Side-chain swaps in a nanobody against Paenibacillus signal peptidase I

Target, signal peptidase I: MKFFLISLLTLSLLAGCTDSNSIIEDADTLEKVEIIKDPPANYLKIKFYSDQMFEQYIYLIHGYSIVDTNDKNFKRGDVVYYKTPHFDHSFNPKLNPPENSIARIIALPGEKVSMKDYQIYVNGSKLDTFYGKYPYPSDYSKVDSDMKEVKVPDDCFFIIGDNWWRSIDSTLFGPIESQKLIGKVIGVTK

Starting nanobody, numbered sequentially along the chain: QVQLVESGGGSVQAGGSLRLSCAASGTIDSIGAMGWFRQAPGKEREGVAALFLLRNKAYYADSVKGRFTVSLDNAKNTVYLQMNSLKPEDTALYYCAAQLYGRGSLSKPEDYAYWGQGTQVTVSA

Predicted structure:
Amino acid sequence: MKFFLISLLTLSLLAGCTDSNSIIEDADTLEKVEIIKDPPANYLKIKFYSDQMFEQYIYLIHGYSIVDTNDKNFKRGDVVYYKTPHFDHSFNPKLNPPENSIARIIALPGEKVSMKDYQIYVNGSKLDTFYGKYPYPSDYSKVDSDMKEVKVPDDCFFIIGDNWWRSIDSTLFGPIESQKLIGKVIGVTK
Amino acid sequence: QVQLVESGGGSVQAGGSLRLSCAASGTIDSIGAMGWFRQAPGKEREGVAALFLLRNKAYYADSVKGRFTVSLDNAKNTVYLQMNSLKPEDTALYYCAAQLYGRGSLSKPEDYAYWGQGTQVTVSA
Repeated sequence: MKFFLISLLTLSLLAGCTDSNSIIEDADTLEKVEIIKDPPANYLKIKFYSDQMFEQYIYLIHGYSIVDTNDKNFKRGDVVYYKTPHFDHSFNPKLNPPENSIARIIALPGEKVSMKDYQIYVNGSKLDTFYGKYPYPSDYSKVDSDMKEVKVPDDCFFIIGDNWWRSIDSTLFGPIESQKLIGKVIGVTK
Repeated sequence: QVQLVESGGGSVQAGGSLRLSCAASGTIDSIGAMGWFRQAPGKEREGVAALFLLRNKAYYADSVKGRFTVSLDNAKNTVYLQMNSLKPEDTALYYCAAQLYGRGSLSKPEDYAYWGQGTQVTVSA
């Protein structure tokens, strides 16, 4: 009786009420990228040259990135191969955005995402993951540390490269439609 | 395969201005960021400013913020450092550097692959 009441109270509190629950964790997403020696033939192999992801994804360093195009069950922390949406890049008129690229899912459909002091918040909770914070906080003071809250539409994701501010991602083009997500990057070849 | 050539150094009195140039040539499509560094005698080389090329976005060390400005002329493949309100403490050998694709700190010299020869800036009291 007392054990069931404690479990019901904790579930009720979690289900209903607290925007003050401050921490989102991710025990399932590994920082190290898996090396895949014999990828399935139906998986896509791509050459990735950009510095917007950690260097394990860069073709010249680690070989092809391997994309599973069959599983569209995207979760926070997944690395996705996507079709770059059209966006206003008048801030850099010579920018030639790649047709396709790689970034990490940070916020899911219906969520709110913001950044403050180099830290990502989702629905007001701190994203306490290796990808939830800027990797070089000792770089020049006032490197872009903040982003105003964005509401993610029900058919969109918010994606960010691992090397913040070095990438063409949702911090430039806003939330990305789920139809533009081609597949999950599950690892690299050597 | 990237060559960087600085120019525009010289001597100026405190409160004066100088404009440094860094002309890049070679395989410059591999460059993700450009940095300005300086080294005073007896001191370690320190970051001054950096420019993310993808976003055309400049960042500055606290000691120079509001006084120095980085800009890019894509047509000439040249990055500039406009230095205003110069102080004797700004006296140093100034270097331009290029950071290739991949992750790296904007402010750490060891994360930059190519370096210019340096140009001297001397600010007298």

Every structure and effect on binding below is a computed prediction, plausible perhaps, but never measured.

Round 1 tried A50L/Y59E in CDR2, and the pair ranked worse than the start. A50 had grazed target Y140, while Y59 had rested against target Y140, V143 and D144 and hydrogen-bonded to D144. The variant could not be placed reliably. Crowding by leucine or repulsion between glutamate and target D144 could have been responsible, but neither swap was isolated.

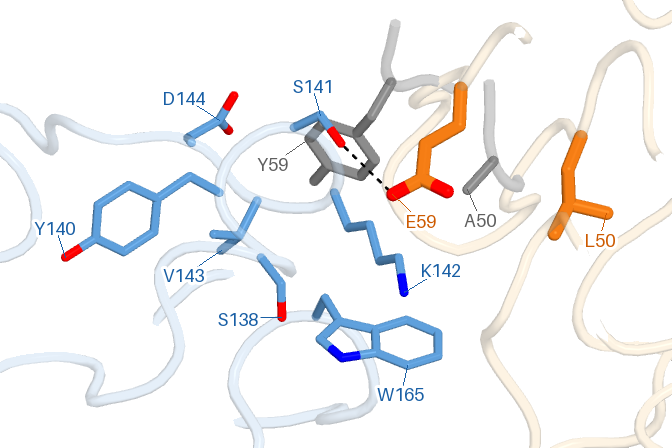
A50L/Y59E near target Y140, V143 and D144, with old side chains gray, new ones orange and target residues blue. Each close-up shows one of several predicted models, with close polar atoms joined by dashes; only those that persist from model to model count as bonds in the text.

In round 2, Y101L in CDR3 was predicted to bind worse than the start. The tyrosine had lain against target S50 and D51. Leucine may have covered that patch less well, though its binding geometry was uncertain.

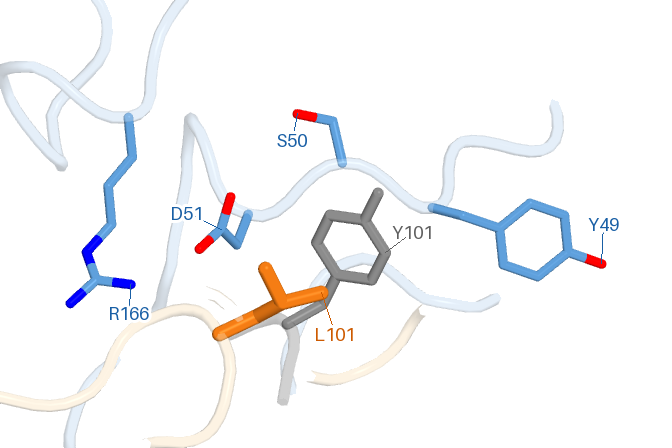
Y101L beside target S50 and D51.

Round 3, G102Y, ranked far worse. This CDR3 glycine had sat just within reach of target D51, I58, N163 and R166. No dependable complex emerged, perhaps because a ring could not fit there or the loop needed glycine's flexibility.

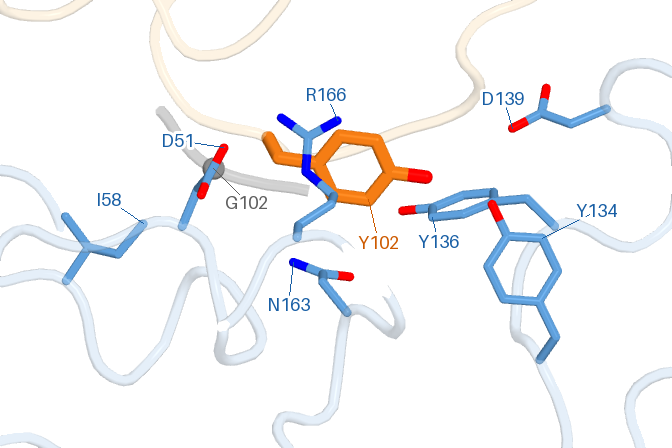
G102Y overlaid on the earlier pose, among target D51, I58, N163 and R166.

With A33L/S105D in round 4, predicted binding was far weaker. A33 in CDR1 had brushed target R166, and S105 in CDR3 had brushed target Y136 and D139. The variant's placement was unresolved, leaving both added bulk near R166 and a like charge near D139 as possible causes.

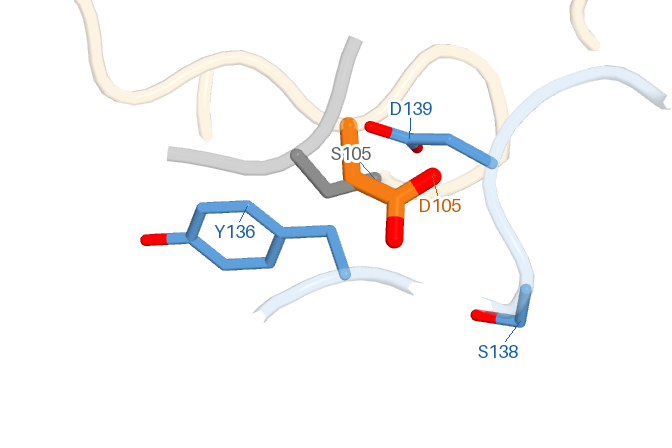
S105D overlaid on the earlier pose, near target Y136, S138 and D139.

The round 5 swap, F52Y in CDR2, underperformed in silico. Phenylalanine had nestled against target W165 and R166, whereas the tyrosine variant had no trustworthy docked structure. Burying a hydroxyl without a partner may have been costly.

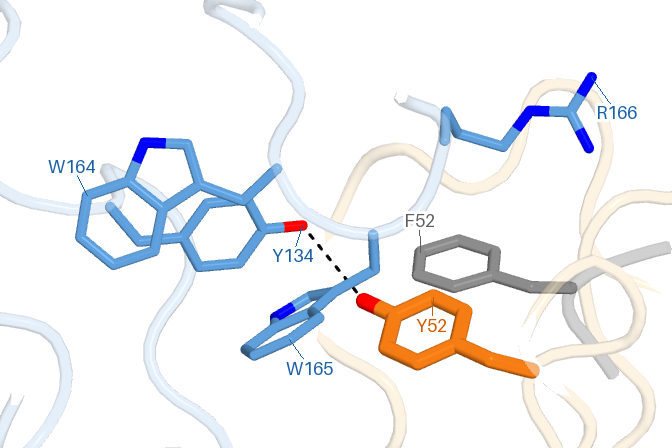
F52Y next to target W165 and R166.

Round 6 introduced R55M, which ranked worse. This CDR2 arginine had formed a salt bridge with target D169, hydrogen-bonded to target T171 and the backbone of W165 and S167, and leaned on W165 and L172. Methionine lacks the charged head for those polar bonds, a likely explanation, although the new complex was too uncertain to inspect.

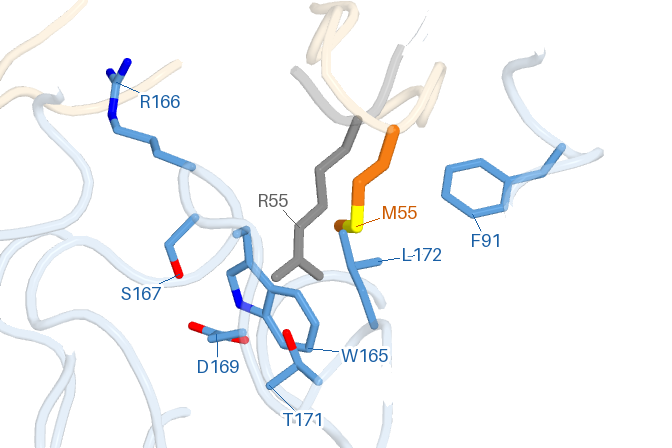
R55M among target W165, S167, D169, T171 and L172.

L54I, in round 7, was predicted to bind far worse than the start. The CDR2 leucine had fitted against target R166, S167 and I168, with its backbone hydrogen-bonded to target N92. Isoleucine is equally large and greasy, so shape was the suspected cause, but no reliable geometry was available to confirm it.

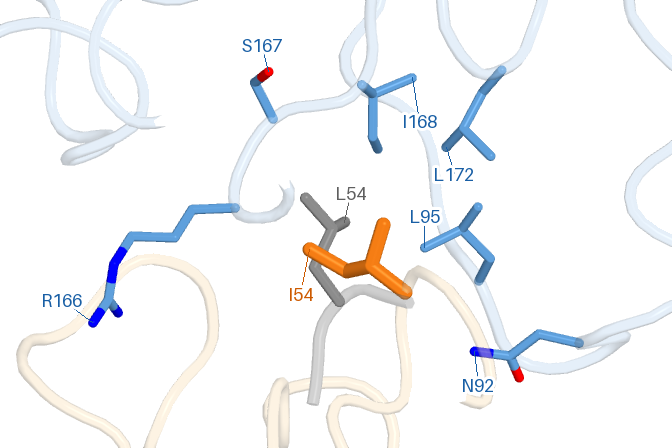
L54I near target N92, R166, S167 and I168.

Round 8 tried Y59F, which ranked far better and became the running best. Without its hydroxyl, the ring lost the hydrogen bond to target D144, stayed against Y140 and D144, and exchanged target V143 for W165. The salt bridge to D144 passed from binder K57 to framework K65, while K57 now met the backbone of D144 and the side of W165. Binder N56 stopped resting on target N92. A nonpolar ring probably suited the aromatic surroundings, and the rearranged lysines may have contributed.

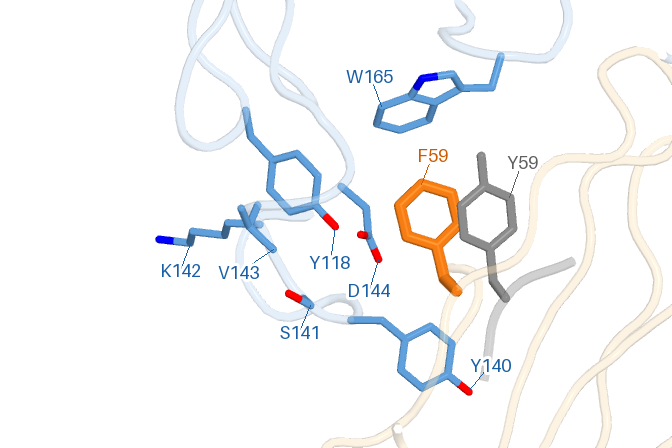
Y59F among target Y140, V143, D144 and W165.

In round 9, G104I made predicted binding far weaker than for the new running best. The CDR3 glycine had hydrogen-bonded through its backbone to target Y136. The variant found no convincing placement, suggesting that the loop could not accommodate a bulky side chain here.

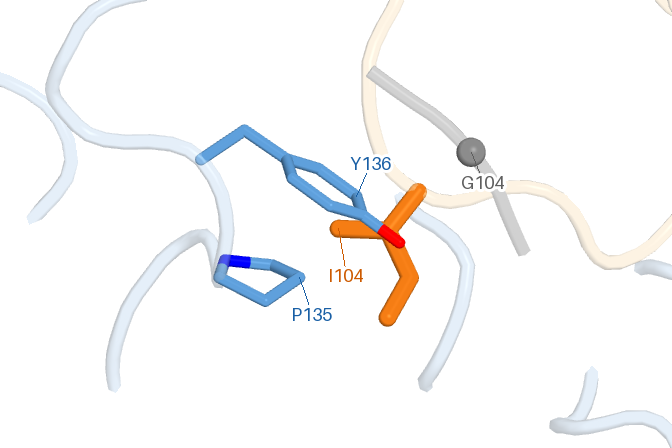
G104I overlaid on the earlier pose, beside target P135 and Y136.

Round 10, K57R in CDR2, ranked far worse. Like lysine, arginine hydrogen-bonded to the backbone of target D144 and lay against W165. Farther away, binder Y101 lost touch with target S50, and binder S107 lost its hydrogen bond to target D139. The local contacts did not explain so large a drop.

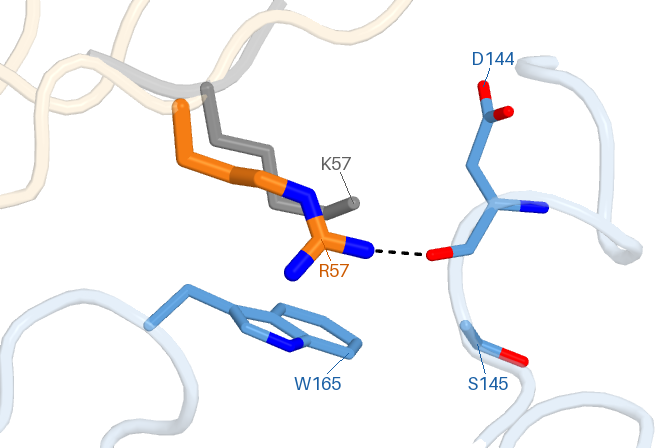
K57R beside target D144 and W165.

N56L outperformed the running best in silico in round 11 and was carried forward with Y59F. The CDR2 asparagine had hydrogen-bonded to the backbone of target F91. Leucine instead settled against target N92, and binder S107 gained contact with target D139. Surface fit may have been worth more here than a hydrogen bond that water could replace.

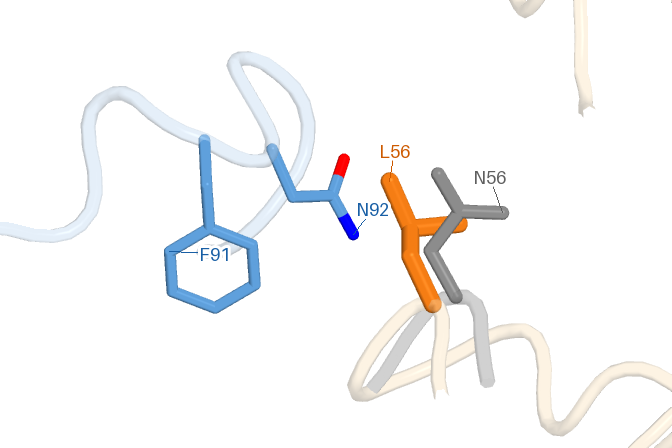
N56L next to target F91 and N92.

Round 12 tested Y101M, and predicted binding was weaker. Methionine kept the tyrosine's contact with target D51, but binder S107 no longer sat against target D139. As with leucine earlier, an aliphatic chain may have supported CDR3 less well than the ring.

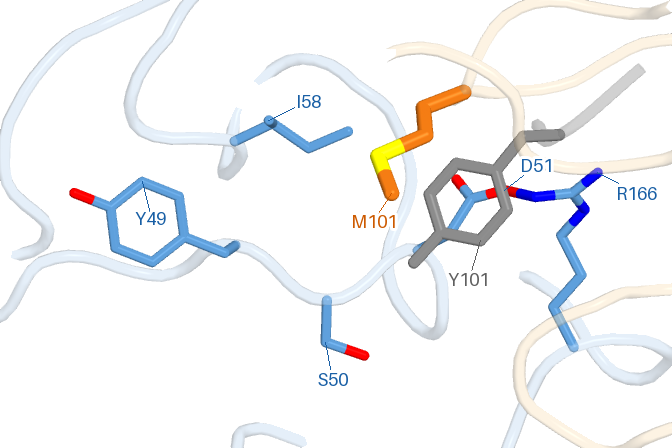
Y101M near target S50, D51 and I58.

Q99V, in round 13, ranked about the same and was not kept. The CDR3 glutamine had hydrogen-bonded to target R166, whereas valine made no lasting contact. Binder Y101 and L106 also let go of target D51 and Y140, respectively. New links may have compensated: the G104 backbone to target Y134, S105 to target S138, and a K108 salt bridge to target D139.

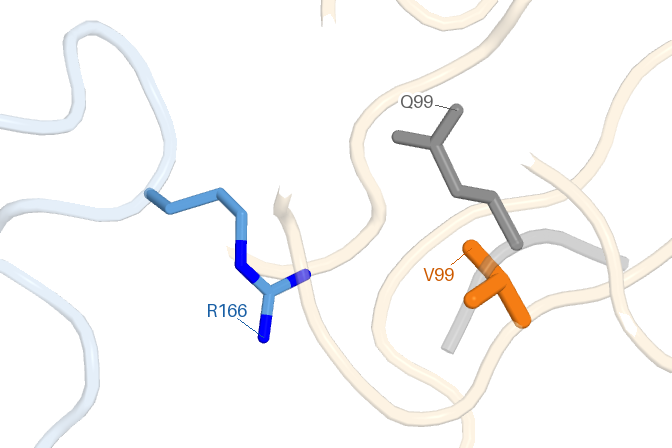
Q99V beside target R166.

In round 14, L54T left predicted binding essentially unchanged, and leucine stayed. Threonine preserved the backbone hydrogen bond to target N92 and the contact with I168, but gave up target L95, R166 and S167, which therefore seemed dispensable. Because threonine branches at the same carbon as isoleucine, branching alone could not explain round 7.

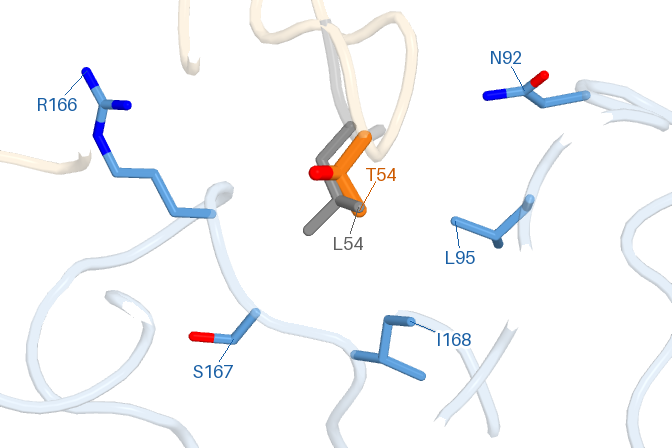
L54T among target N92, L95 and I168.

Round 15 combined Y101L/L106N in CDR3, which was predicted to bind better and became the running best. L101 still touched target D51. Where L106 had only leaned on target Y140, asparagine lay against Y134 and Y140, hydrogen-bonded to target S138, and bonded through its backbone to Y134. Binder K108 gained contact with target P137 and a salt bridge to D139, while binder F59 left target Y118 and binder R103 lost a salt bridge to target E55. Since Y101L alone had ranked worse, the polar bonds of N106 were the likelier benefit, though that earlier test used a different background.

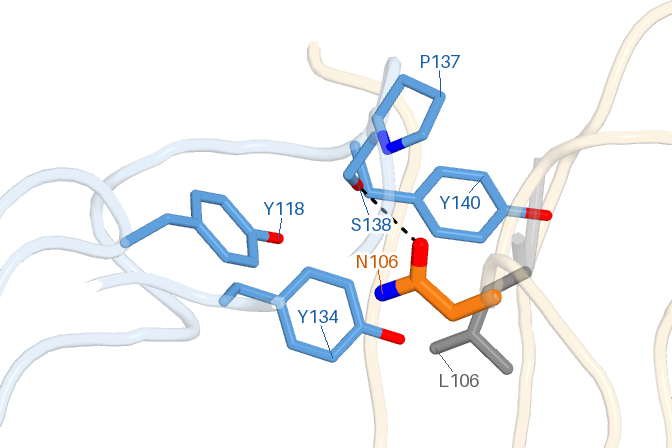
L106N among target Y134, P137, S138 and Y140.

Round 16, G104L, ranked far worse. Glycine had only skimmed target Y134 and Y136, while leucine pressed against target F54, Y134 and P135. Binder R55 and F59 gained contacts too, but backbone hydrogen bonds were lost from binder V48 and A49 to target Y140 and from binder L54 to target N92. Together with G104I, this suggested that bulk here pushed the nanobody off its other anchors.

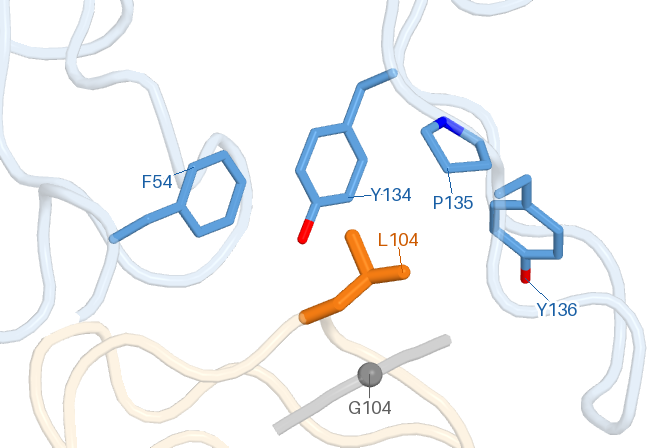
G104L near target F54, Y134, P135 and Y136.

The best design overall was that of round 15, carrying N56L/Y59F/Y101L/L106N. It ranked far better than the start, and its interface was predicted with confidence.

Final nanobody: QVQLVESGGGSVQAGGSLRLSCAASGTIDSIGAMGWFRQAPGKEREGVAALFLLRLKAFYADSVKGRFTVSLDNAKNTVYLQMNSLKPEDTALYYCAAQLLGRGSNSKPEDYAYWGQGTQVTVSA

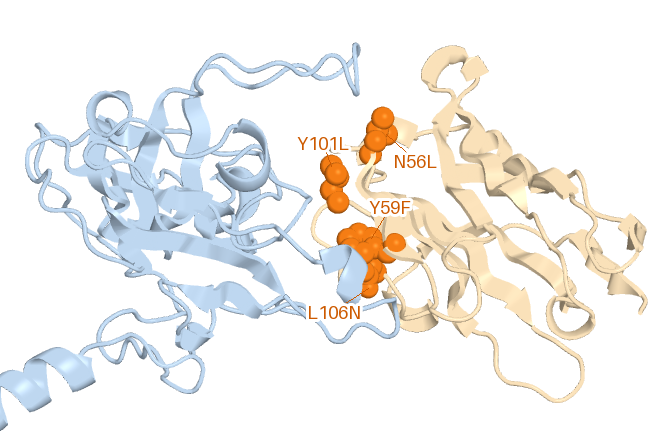
The whole final complex, with the target pale blue, the binder pale orange and side chains that differ from the start as orange spheres.

The predictions favored a binder that engaged this target through CDR2, CDR3 and the adjoining framework. In CDR2, they preferred phenylalanine over tyrosine at 52 and 59, against target W165 and its neighbors, along with arginine at 55 for target D169, leucine at 56 against target N92, and lysine at 57. Position 54 accepted leucine or threonine, both reaching target N92 and I168. In the framework, the V48 and A49 backbones held target Y140, and K65 paired with target D144. In CDR3, the predictions favored glycine at 102 and 104 and, in combination with L101, a polar asparagine at 106 facing target Y134 and S138, with K108 pairing with target D139.

They disfavored bulky replacements for those glycines, isoleucine at 54, methionine at 55, arginine at 57, an aliphatic swap at 101 on its own, and the pairs A50L/Y59E and A33L/S105D, each of which added bulk and put an acid near a target aspartate. Extra contacts did not strengthen predicted binding when they came at the expense of the backbone hydrogen bonds to target Y140 and N92.